Q: The target is an AN1-type domain-containing protein from Pleistophoridae, possibly just one domain of it.

Target sequence: MSVLVMHGIETISIKDGSAKDVMELKRRLGEKVKDNDFWIEGNGDVLGDEVLLSDLKGTVRICYRKKYCDFVDCKLKRSKVCSDCRFCKYLFCGMHRMPEEHLCKEIKRCKEEANLKNANKLEEGRVDKNKV

Starting minibinder: SQTNRLRFYFYMQQQIIIINLVQPRLDRLSNRVIMQLDQQVDDHEDEIERLFRQLEQAERRGDRRRMQQLIQRMEQAMRRFEQRLRNILANQ

Backbone model:
Amino acid sequence: MSVLVMHGIETISIKDGSAKDVMELKRRLGEKVKDNDFWIEGNGDVLGDEVLLSDLKGTVRICYRKKYCDFVDCKLKRSKVCSDCRFCKYLFCGMHRMPEEHLCKEIKRCKEEANLKNANKLEEGRVDKNKV
Amino acid sequence: SQTNRLRFYFYMQQQIIIINLVQPRLDRLSNRVIMQLDQQVDDHEDEIERLFRQLEQAERRGDRRRMQQLIQRMEQAMRRFEQRLRNILANQ
């Protein structure tokens, strides 16, 4: 047993054979959770992706940006079922998860992306009708 | 310790359940439903923590039969947690 992974206040031990380096460890932890706002720390330092788990002694931990919703004055916990905002990258509760709800600084980009997708759908529909 | 390895295992299984059931539907779910799902996660984590406290006590005593029973109860709690999420999602 050479690596302990800490999540929140809990410590979990991972055997060397489950991953070779920090990159593979992060990939395993994050494959099912999009927009992973976490990093791995060992001995108080952020571990680079190239660090081999066999070179580590002691505990490594999964670190998150914040435990609570990032909307101003909100006291709710960040949602455990939602991801961070795709545009501003902040973490919100269920009440503030949508860009409109947290007054997203990137709301203009979000609206522009949606408009582009709608325009592309109309373009594709026109092409299908005229493909002959 | 063995108990620490089990904590990571059950946490990862919890995350897999959430990812498989909730992530595909996130954009279609109301905020009320998201808050309900988050409450179920909180309740599940509280139940698992209570079981881990008992598991640690059993480990200190060397009571392997009790440890196995507690692990089975954790697995049952995982199945109930998944079913509760499915029930909430099915009502949508």
């Amino acid at each position: 047993m050479s690596v302990l992974v800490m999540h929140g206040i809990e410590t979990i031990s991972i055997k060397d054979g489950s991953a070779k380096d920090v990159m593979e460890l992060k990939r395993r932890l994050g494959e099912k959770v999009k927009d992973n706002d976490f990093w791995i720390e060992g001995n108080g330092d952020v571990l680079g992706d190239e660090v081999l788990l066999s070179d580590l002694k002691g505990t490594v931990r999964i670190c998150y940006r914040k435990k609570y919703c990032d909307f101003v004055d909100c006291k709710l916990k960040r949602s455990k079922v939602c991801s961070d905002c795709r545009f501003c990258k902040y973490l919100f509760c269920g009440m503030h998860r949508m860009p409109e709800e947290h007054l997203c600084k990137e709301i203009k980009r979000c609206k522009e992306e949606a408009n582009l997708k709608n325009a592309n759908k109309l373009e594709e529909g026109r092409v299908d009708k005229n493909k002959v | 310790s063995q108990t620490n390895r089990l904590r990571f295992y059950f946490y990862m299984q919890q995350q897999i359940i959430i990812i498989n059931l909730v992530q595909p539907r996130l954009d279609r779910l109301s905020n009320r439903v998201i808050m309900q799902l988050d409450q179920q996660v909180d309740d599940h984590e509280d139940e698992i923590e209570r079981l881990f406290r008992q598991l640690e006590q059993a480990e200190r005593r060397g009571d392997r039969r009790r440890m196995q029973q507690l692990i089975q109860r954790m697995e049952q709690a995982m199945r109930r947690f998944e079913q509760r999420l499915r029930n909430i999602l099915a009502n949508q």

A: All structures and binding effects here are computed predictions, not experimental measurements.

Q: What does p.Ile34Val + p.Arg64Gln + p.Glu75Ile do to the binder?

A: Predicted affinity rises, and this variant becomes the parent. In helix 2, Ile34 lay against the target's Val81, Cys82 and Arg97; the smaller valine keeps only Arg97. Positions 64 and 75, in helix 3, have no lasting target contact before or after. The binder settles differently, bringing its Tyr11 to target Val5, Leu26 to Val81, and Glu45 into a salt bridge with Arg65. No single mutation can take the credit.

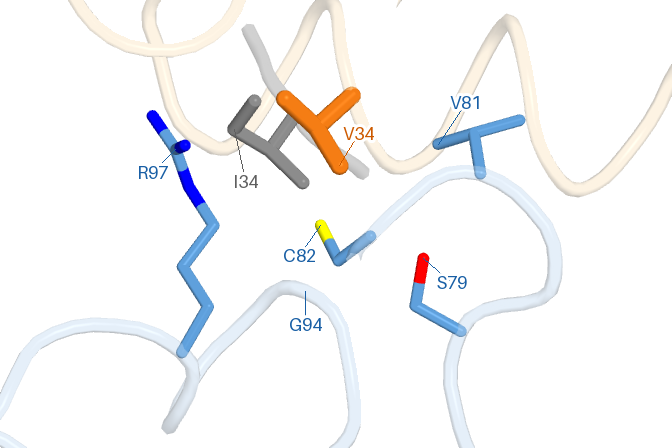
Binder mutation p.Ile34Val near target Val81, Cys82 and Arg97, with the old side chain gray, the new one orange and target residues blue. In every panel, a dashed line is a polar contact in that particular model; some don't hold up in repeat predictions, and the text doesn't count them.

Q: What about p.Arg5His + p.Asn31Gly + p.Asp42Gln?

A: It is predicted to bind more weakly than the parent. Asn31, in helix 2, hydrogen-bonds to the target's Gly94 backbone, Arg97 and Glu101, whereas glycine only grazes that patch. Gln42 replaces a salt bridge to target Lys80 with a hydrogen bond and packing, and His5 loses a faint touch on target Asp45. The lost polar interactions are plausible causes, though their shares are unknown.

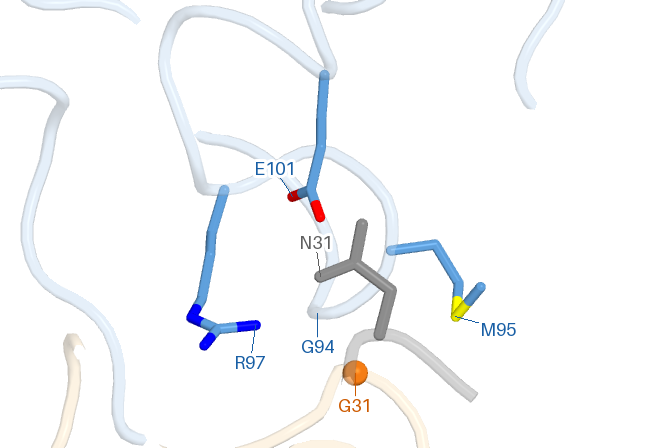
Binder mutation p.Asn31Gly beside target Gly94, Met95, Arg97 and Glu101.

Q: How does p.Phe8Tyr + p.Leu26Tyr + p.Glu45Ser fare?

A: The modelled interface deteriorates, and the binder moves. Tyr26, in helix 1, keeps leucine's contacts with target Cys82 and Arg97 but loses Val81. Serine at 45, short and uncharged, gives up glutamate's salt bridges to target Arg65 and Lys80. Neither ring at position 8 engages the target consistently.

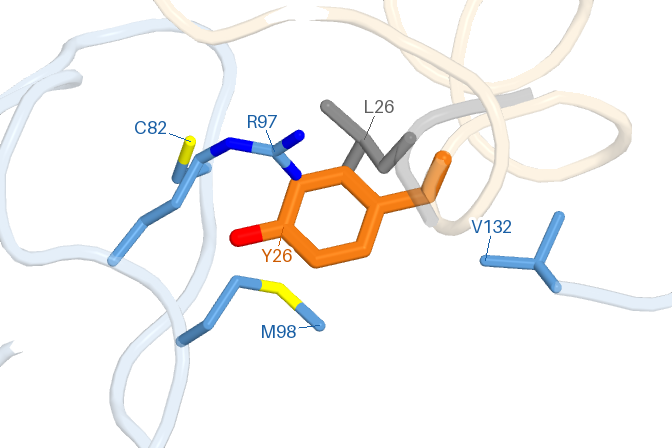
Binder mutation p.Leu26Tyr near target Cys82 and Arg97, with the parent overlaid on the new pose.

Q: And p.Asn31His + p.Met35Phe + p.Asp38Leu?

A: This comes out far behind in the prediction, with no reliable placement on the target. In the parent, Asn31 makes its hydrogen bonds, Met35 rests against target Gly94 and Met95, and Asp38 hydrogen-bonds to target Ser79 and the backbone of Lys80 and Val81. Leucine's side chain cannot make such bonds, and the new rings may fit poorly, but the effects cannot be separated.

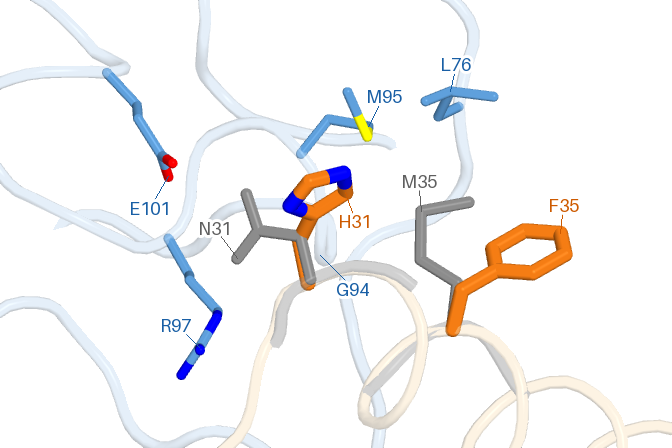
Binder mutations p.Asn31His + p.Met35Phe near target Gly94, Met95 and Arg97, with the variant overlaid on the parent's pose.

Q: What happens with p.Glu56Arg?

A: Predicted affinity is essentially unchanged, and the parent stays. This helix 2 position does not engage the target with either charge. Elsewhere, binder Gln23 gains a hydrogen bond to target Ser83, while Tyr11 leaves target Val5 and Glu45 loses its bridge to target Arg65.

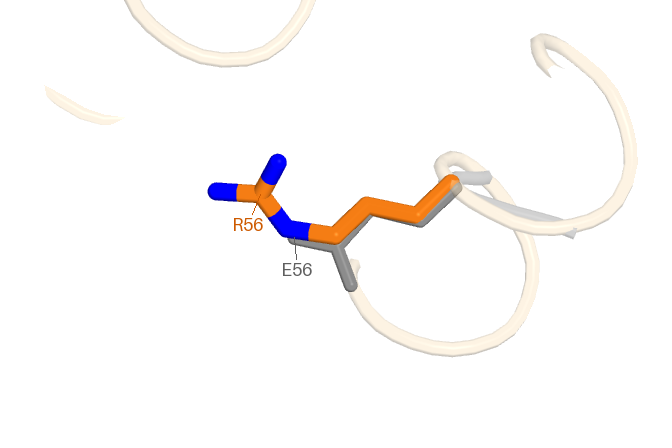
Binder mutation p.Glu56Arg, with the parent overlaid on the new pose and no target residue near enough to draw.

Q: What does p.Val34Ser do?

A: Predicted affinity falls sharply, and no dependable binding arrangement emerges. Val34 lies against target Arg97, as isoleucine did. Serine is smaller and polar, so the position seems to need some nonpolar bulk.

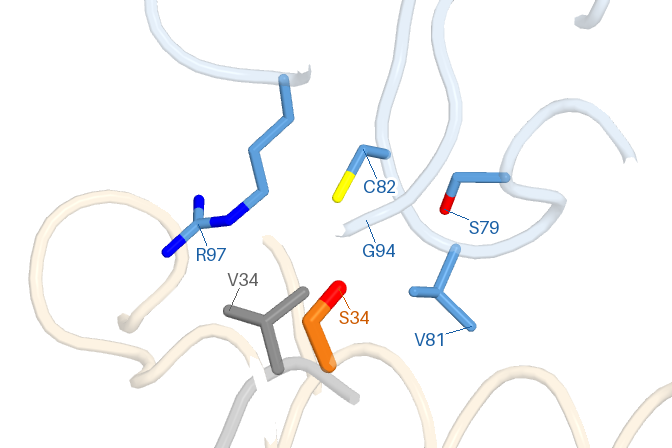
Binder mutation p.Val34Ser near target Val81, Cys82 and Arg97.

Q: How about p.Asn31Tyr?

A: The variant is predicted to bind more weakly. Tyrosine leans on target Gly94 and Met95 but loses asparagine's hydrogen bonds to Gly94, Arg97 and Glu101. Binder Tyr11, Leu26 and Val34 also lose packing. A large ring apparently cannot replace a compact amide that both donates and accepts hydrogen bonds.

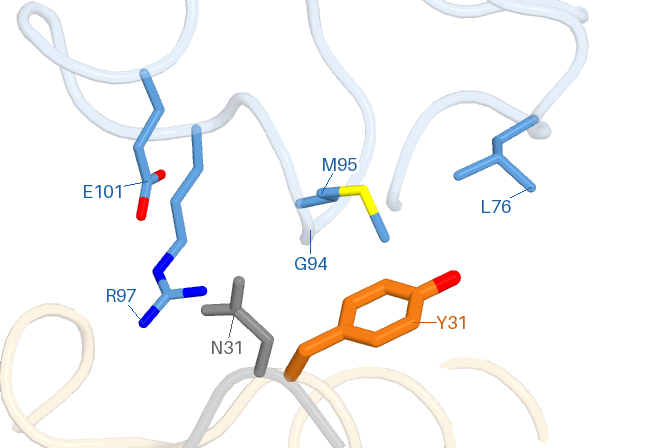
Binder mutation p.Asn31Tyr beside target Gly94, Met95, Arg97 and Glu101.

Q: What comes of p.Val22Thr?

A: It comes out behind in the prediction. Val22, in helix 1, touches target Val81; threonine does not, and the binder adopts a different pose. The two are similar in shape, so swapping a methyl for a hydroxyl probably suits this nonpolar neighbour poorly.

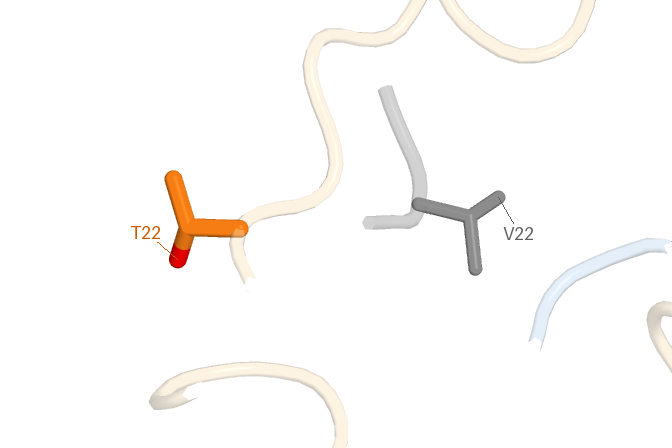
Binder mutation p.Val22Thr, with the parent overlaid on the new pose and no target residue near enough to draw.

Q: And p.Phe8Leu?

A: The prediction shows no real change. In this parent, neither side chain at this helix 1 position holds on to the target. Binder Tyr11 slips off target Val5, at no evident cost.

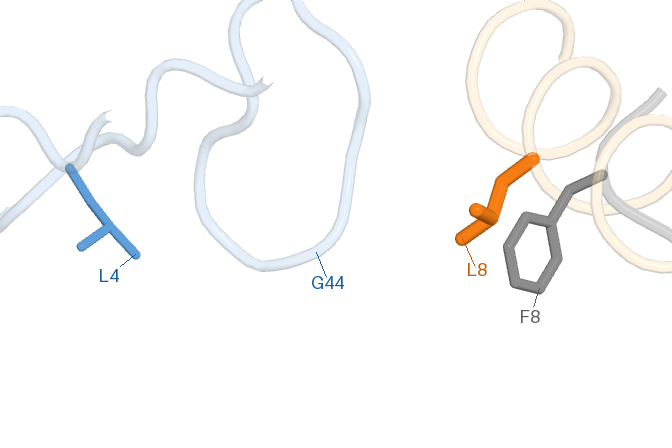
Binder mutation p.Phe8Leu near target Leu4 and Gly44.

Q: What is the effect of p.Asp38Thr?

A: The modelled interface deteriorates severely, leaving the binder's position uncertain. Aspartate's carboxylate is well suited to accepting hydrogen bonds from target Ser79 and the backbone of Lys80 and Val81. Threonine, neutral and shorter in reach, probably cannot hold that loop in the same way.

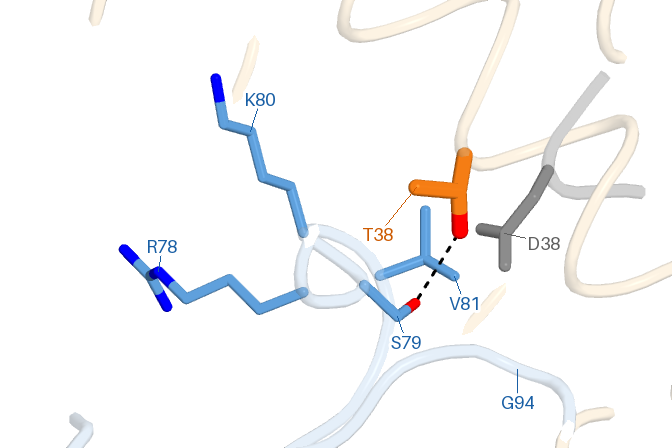
Binder mutation p.Asp38Thr at the target loop containing Ser79, Lys80 and Val81.

Q: How does p.Gln15Arg compare?

A: It comes out level in the prediction, so the parent is kept. Gln15, in helix 1, has no regular target partner here, while the longer arginine hydrogen-bonds to the backbone of target Lys80. Binder Tyr11 loses target Val5 and Glu45 loses target Arg65, which may offset the gain.

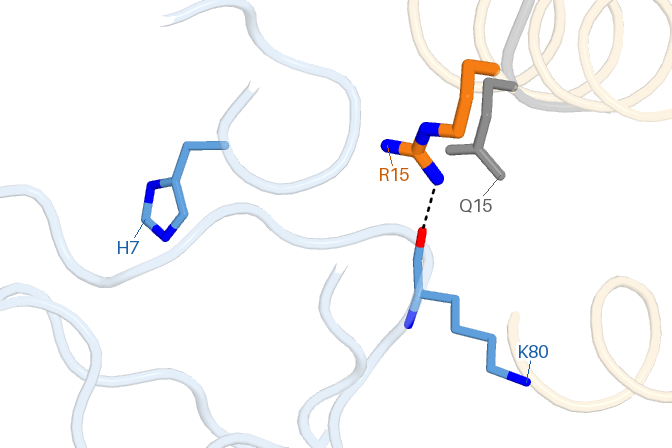
Binder mutation p.Gln15Arg near target His7 and Lys80.

Q: What about p.Leu26Arg?

A: Predicted affinity falls. Arginine keeps the contact with target Cys82 and the backbone hydrogen bond to Arg97, and adds a bond to Ser83, but loses Val81. The binder repositions, its Val34 reaching target Cys82 and its Tyr11 leaving Val5. Leucine's nonpolar shape may suit this spot better, and a positive charge near target Arg97 may be unfavorable.

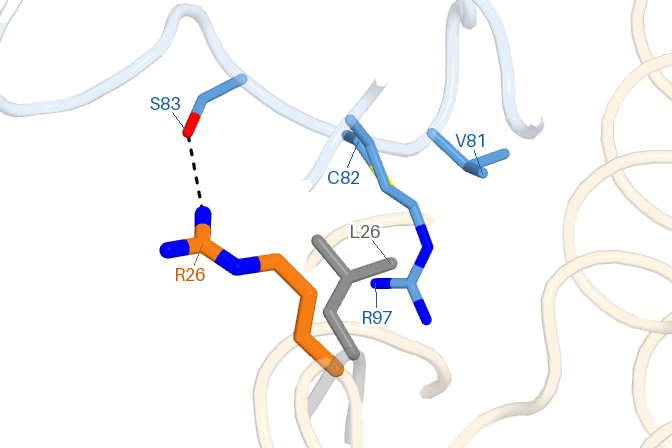
Binder mutation p.Leu26Arg among target Val81, Cys82, Ser83 and Arg97.

Q: What does p.Tyr11Phe + p.Val34Leu + p.Asp38Asn give?

A: It is predicted to bind far more weakly, without a trustworthy pose. Tyr11, which meets target Val5 in the parent, loses its hydroxyl, the side chain against target Arg97 changes shape, and position 38 loses its charge beside target Ser79. The last fits the threonine result, but this round does not isolate it.

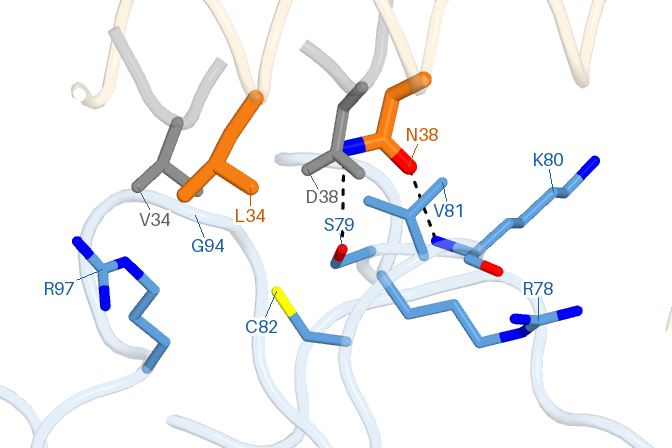
Binder mutations p.Val34Leu + p.Asp38Asn near target Ser79, Lys80, Val81 and Arg97.

Q: And p.Tyr11Met + p.Asn31Arg + p.Val34Glu?

A: Predicted affinity falls steeply, and the binder cannot be placed with confidence. Methionine removes the ring beside target Val5, arginine replaces the amide bonded to target Gly94, Arg97 and Glu101, and glutamate puts a charge in a nonpolar position. Any of these could contribute.

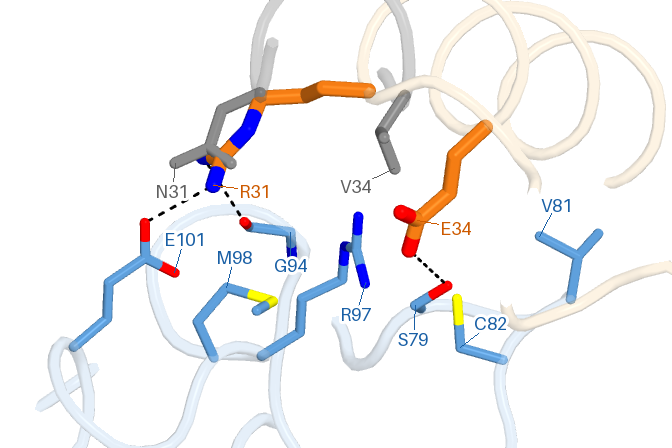
Binder mutations p.Asn31Arg + p.Val34Glu near target Gly94, Arg97 and Glu101.

Q: What happens with p.Ile16Gln?

A: The modelled interface improves greatly, and this becomes the parent. Neither residue at position 16, in helix 1, makes a sustained target contact, so local contacts do not explain the gain. The binder does shift: its Asn4 meets target Gly44, Arg5 meets Asn43, and Phe8 lies across Glu41, Gly42, Asn43, Gly44 and Arg61. Binder Tyr11 leaves target Val5, and Val22 and Leu26 leave target Val81. A polar residue at 16 may indirectly favor this seating of helix 1.

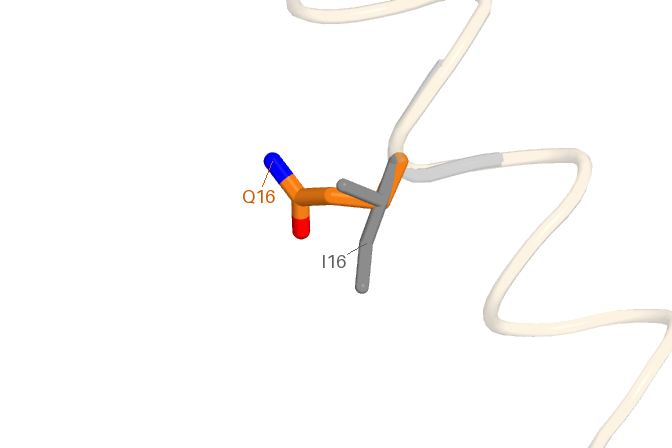
Binder mutation p.Ile16Gln, with the previous parent overlaid on the new pose and no target residue near enough to draw.

Q: How does p.Phe8Ile fare?

A: It comes out far behind in the prediction. Isoleucine loses the whole patch that phenylalanine covers. The binder moves, its Asn4, Arg5 and Tyr11 leaving target Gly44, Asn43 and Arg61, while Val22 regains target Val81. A flat ring probably suits this glycine-rich turn. Leucine was tolerated earlier, but in a parent whose Phe8 was not engaged.

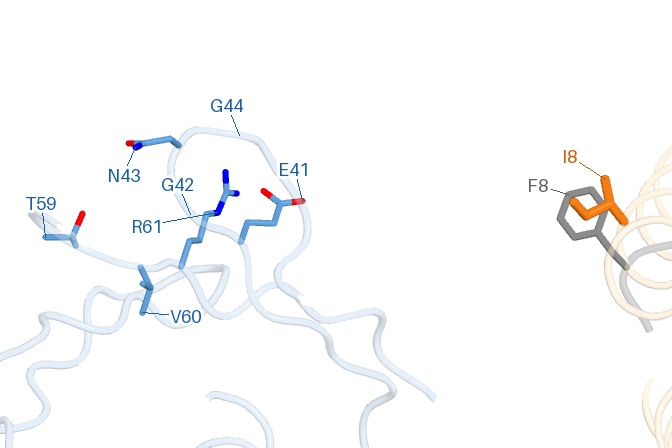
Binder mutation p.Phe8Ile beside target Glu41, Gly42, Asn43, Gly44 and Arg61.

Q: Which design is best overall?

A: The one carrying p.Ile16Gln + p.Ile34Val + p.Arg64Gln + p.Glu75Ile. It is predicted to bind far more tightly than the starting design, with a confidently modelled interface.

Its sequence is: SQTNRLRFYFYMQQQQIIINLVQPRLDRLSNRVVMQLDQQVDDHEDEIERLFRQLEQAERRGDQRRMQQLIQRMIQAMRRFEQRLRNILANQ

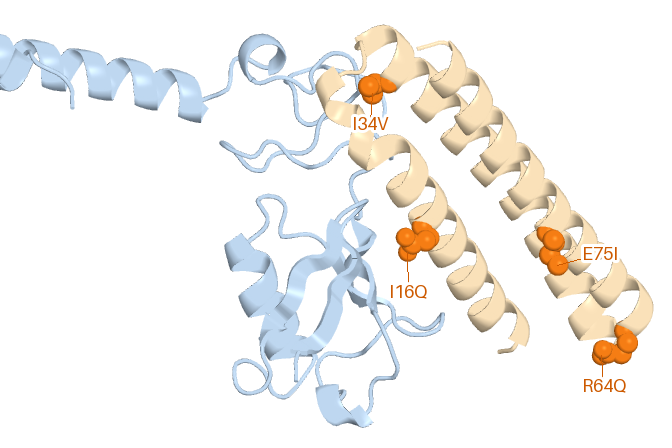
The final complex, with the target pale blue, the binder pale orange and side chains that differ from the start as orange spheres.

Q: What does this target want from a binder?

A: On binder helix 2, the predictions favor a carboxylate at 38 for the target's Ser79 to Val81 loop, a compact amide at 31 for Gly94, Arg97 and Glu101, and a modest nonpolar side chain at 34 against Arg97. Binder Met35 covers target Gly94 and Met95, while Asp42 and Glu45 pair with target Lys80, though these three were changed only in combinations.

On helix 1, they favor leucine at 26 beside target Cys82, and glutamine at 16 together with phenylalanine at 8 over the target's Glu41 to Gly44 turn. In that arrangement, binder Tyr11 meets target Arg61, and Met12, Gln15, Ile19 and Gln23 line the target's Met6 to Ile9 stretch. Valine is preferred to threonine at 22, at least in the earlier pose.

The predictions argue against threonine at 38, serine at 34, tyrosine at 31, arginine at 26 and isoleucine in place of an engaged Phe8. They also suggest that a new hydrogen bond is not worth much if existing contacts are lost with it.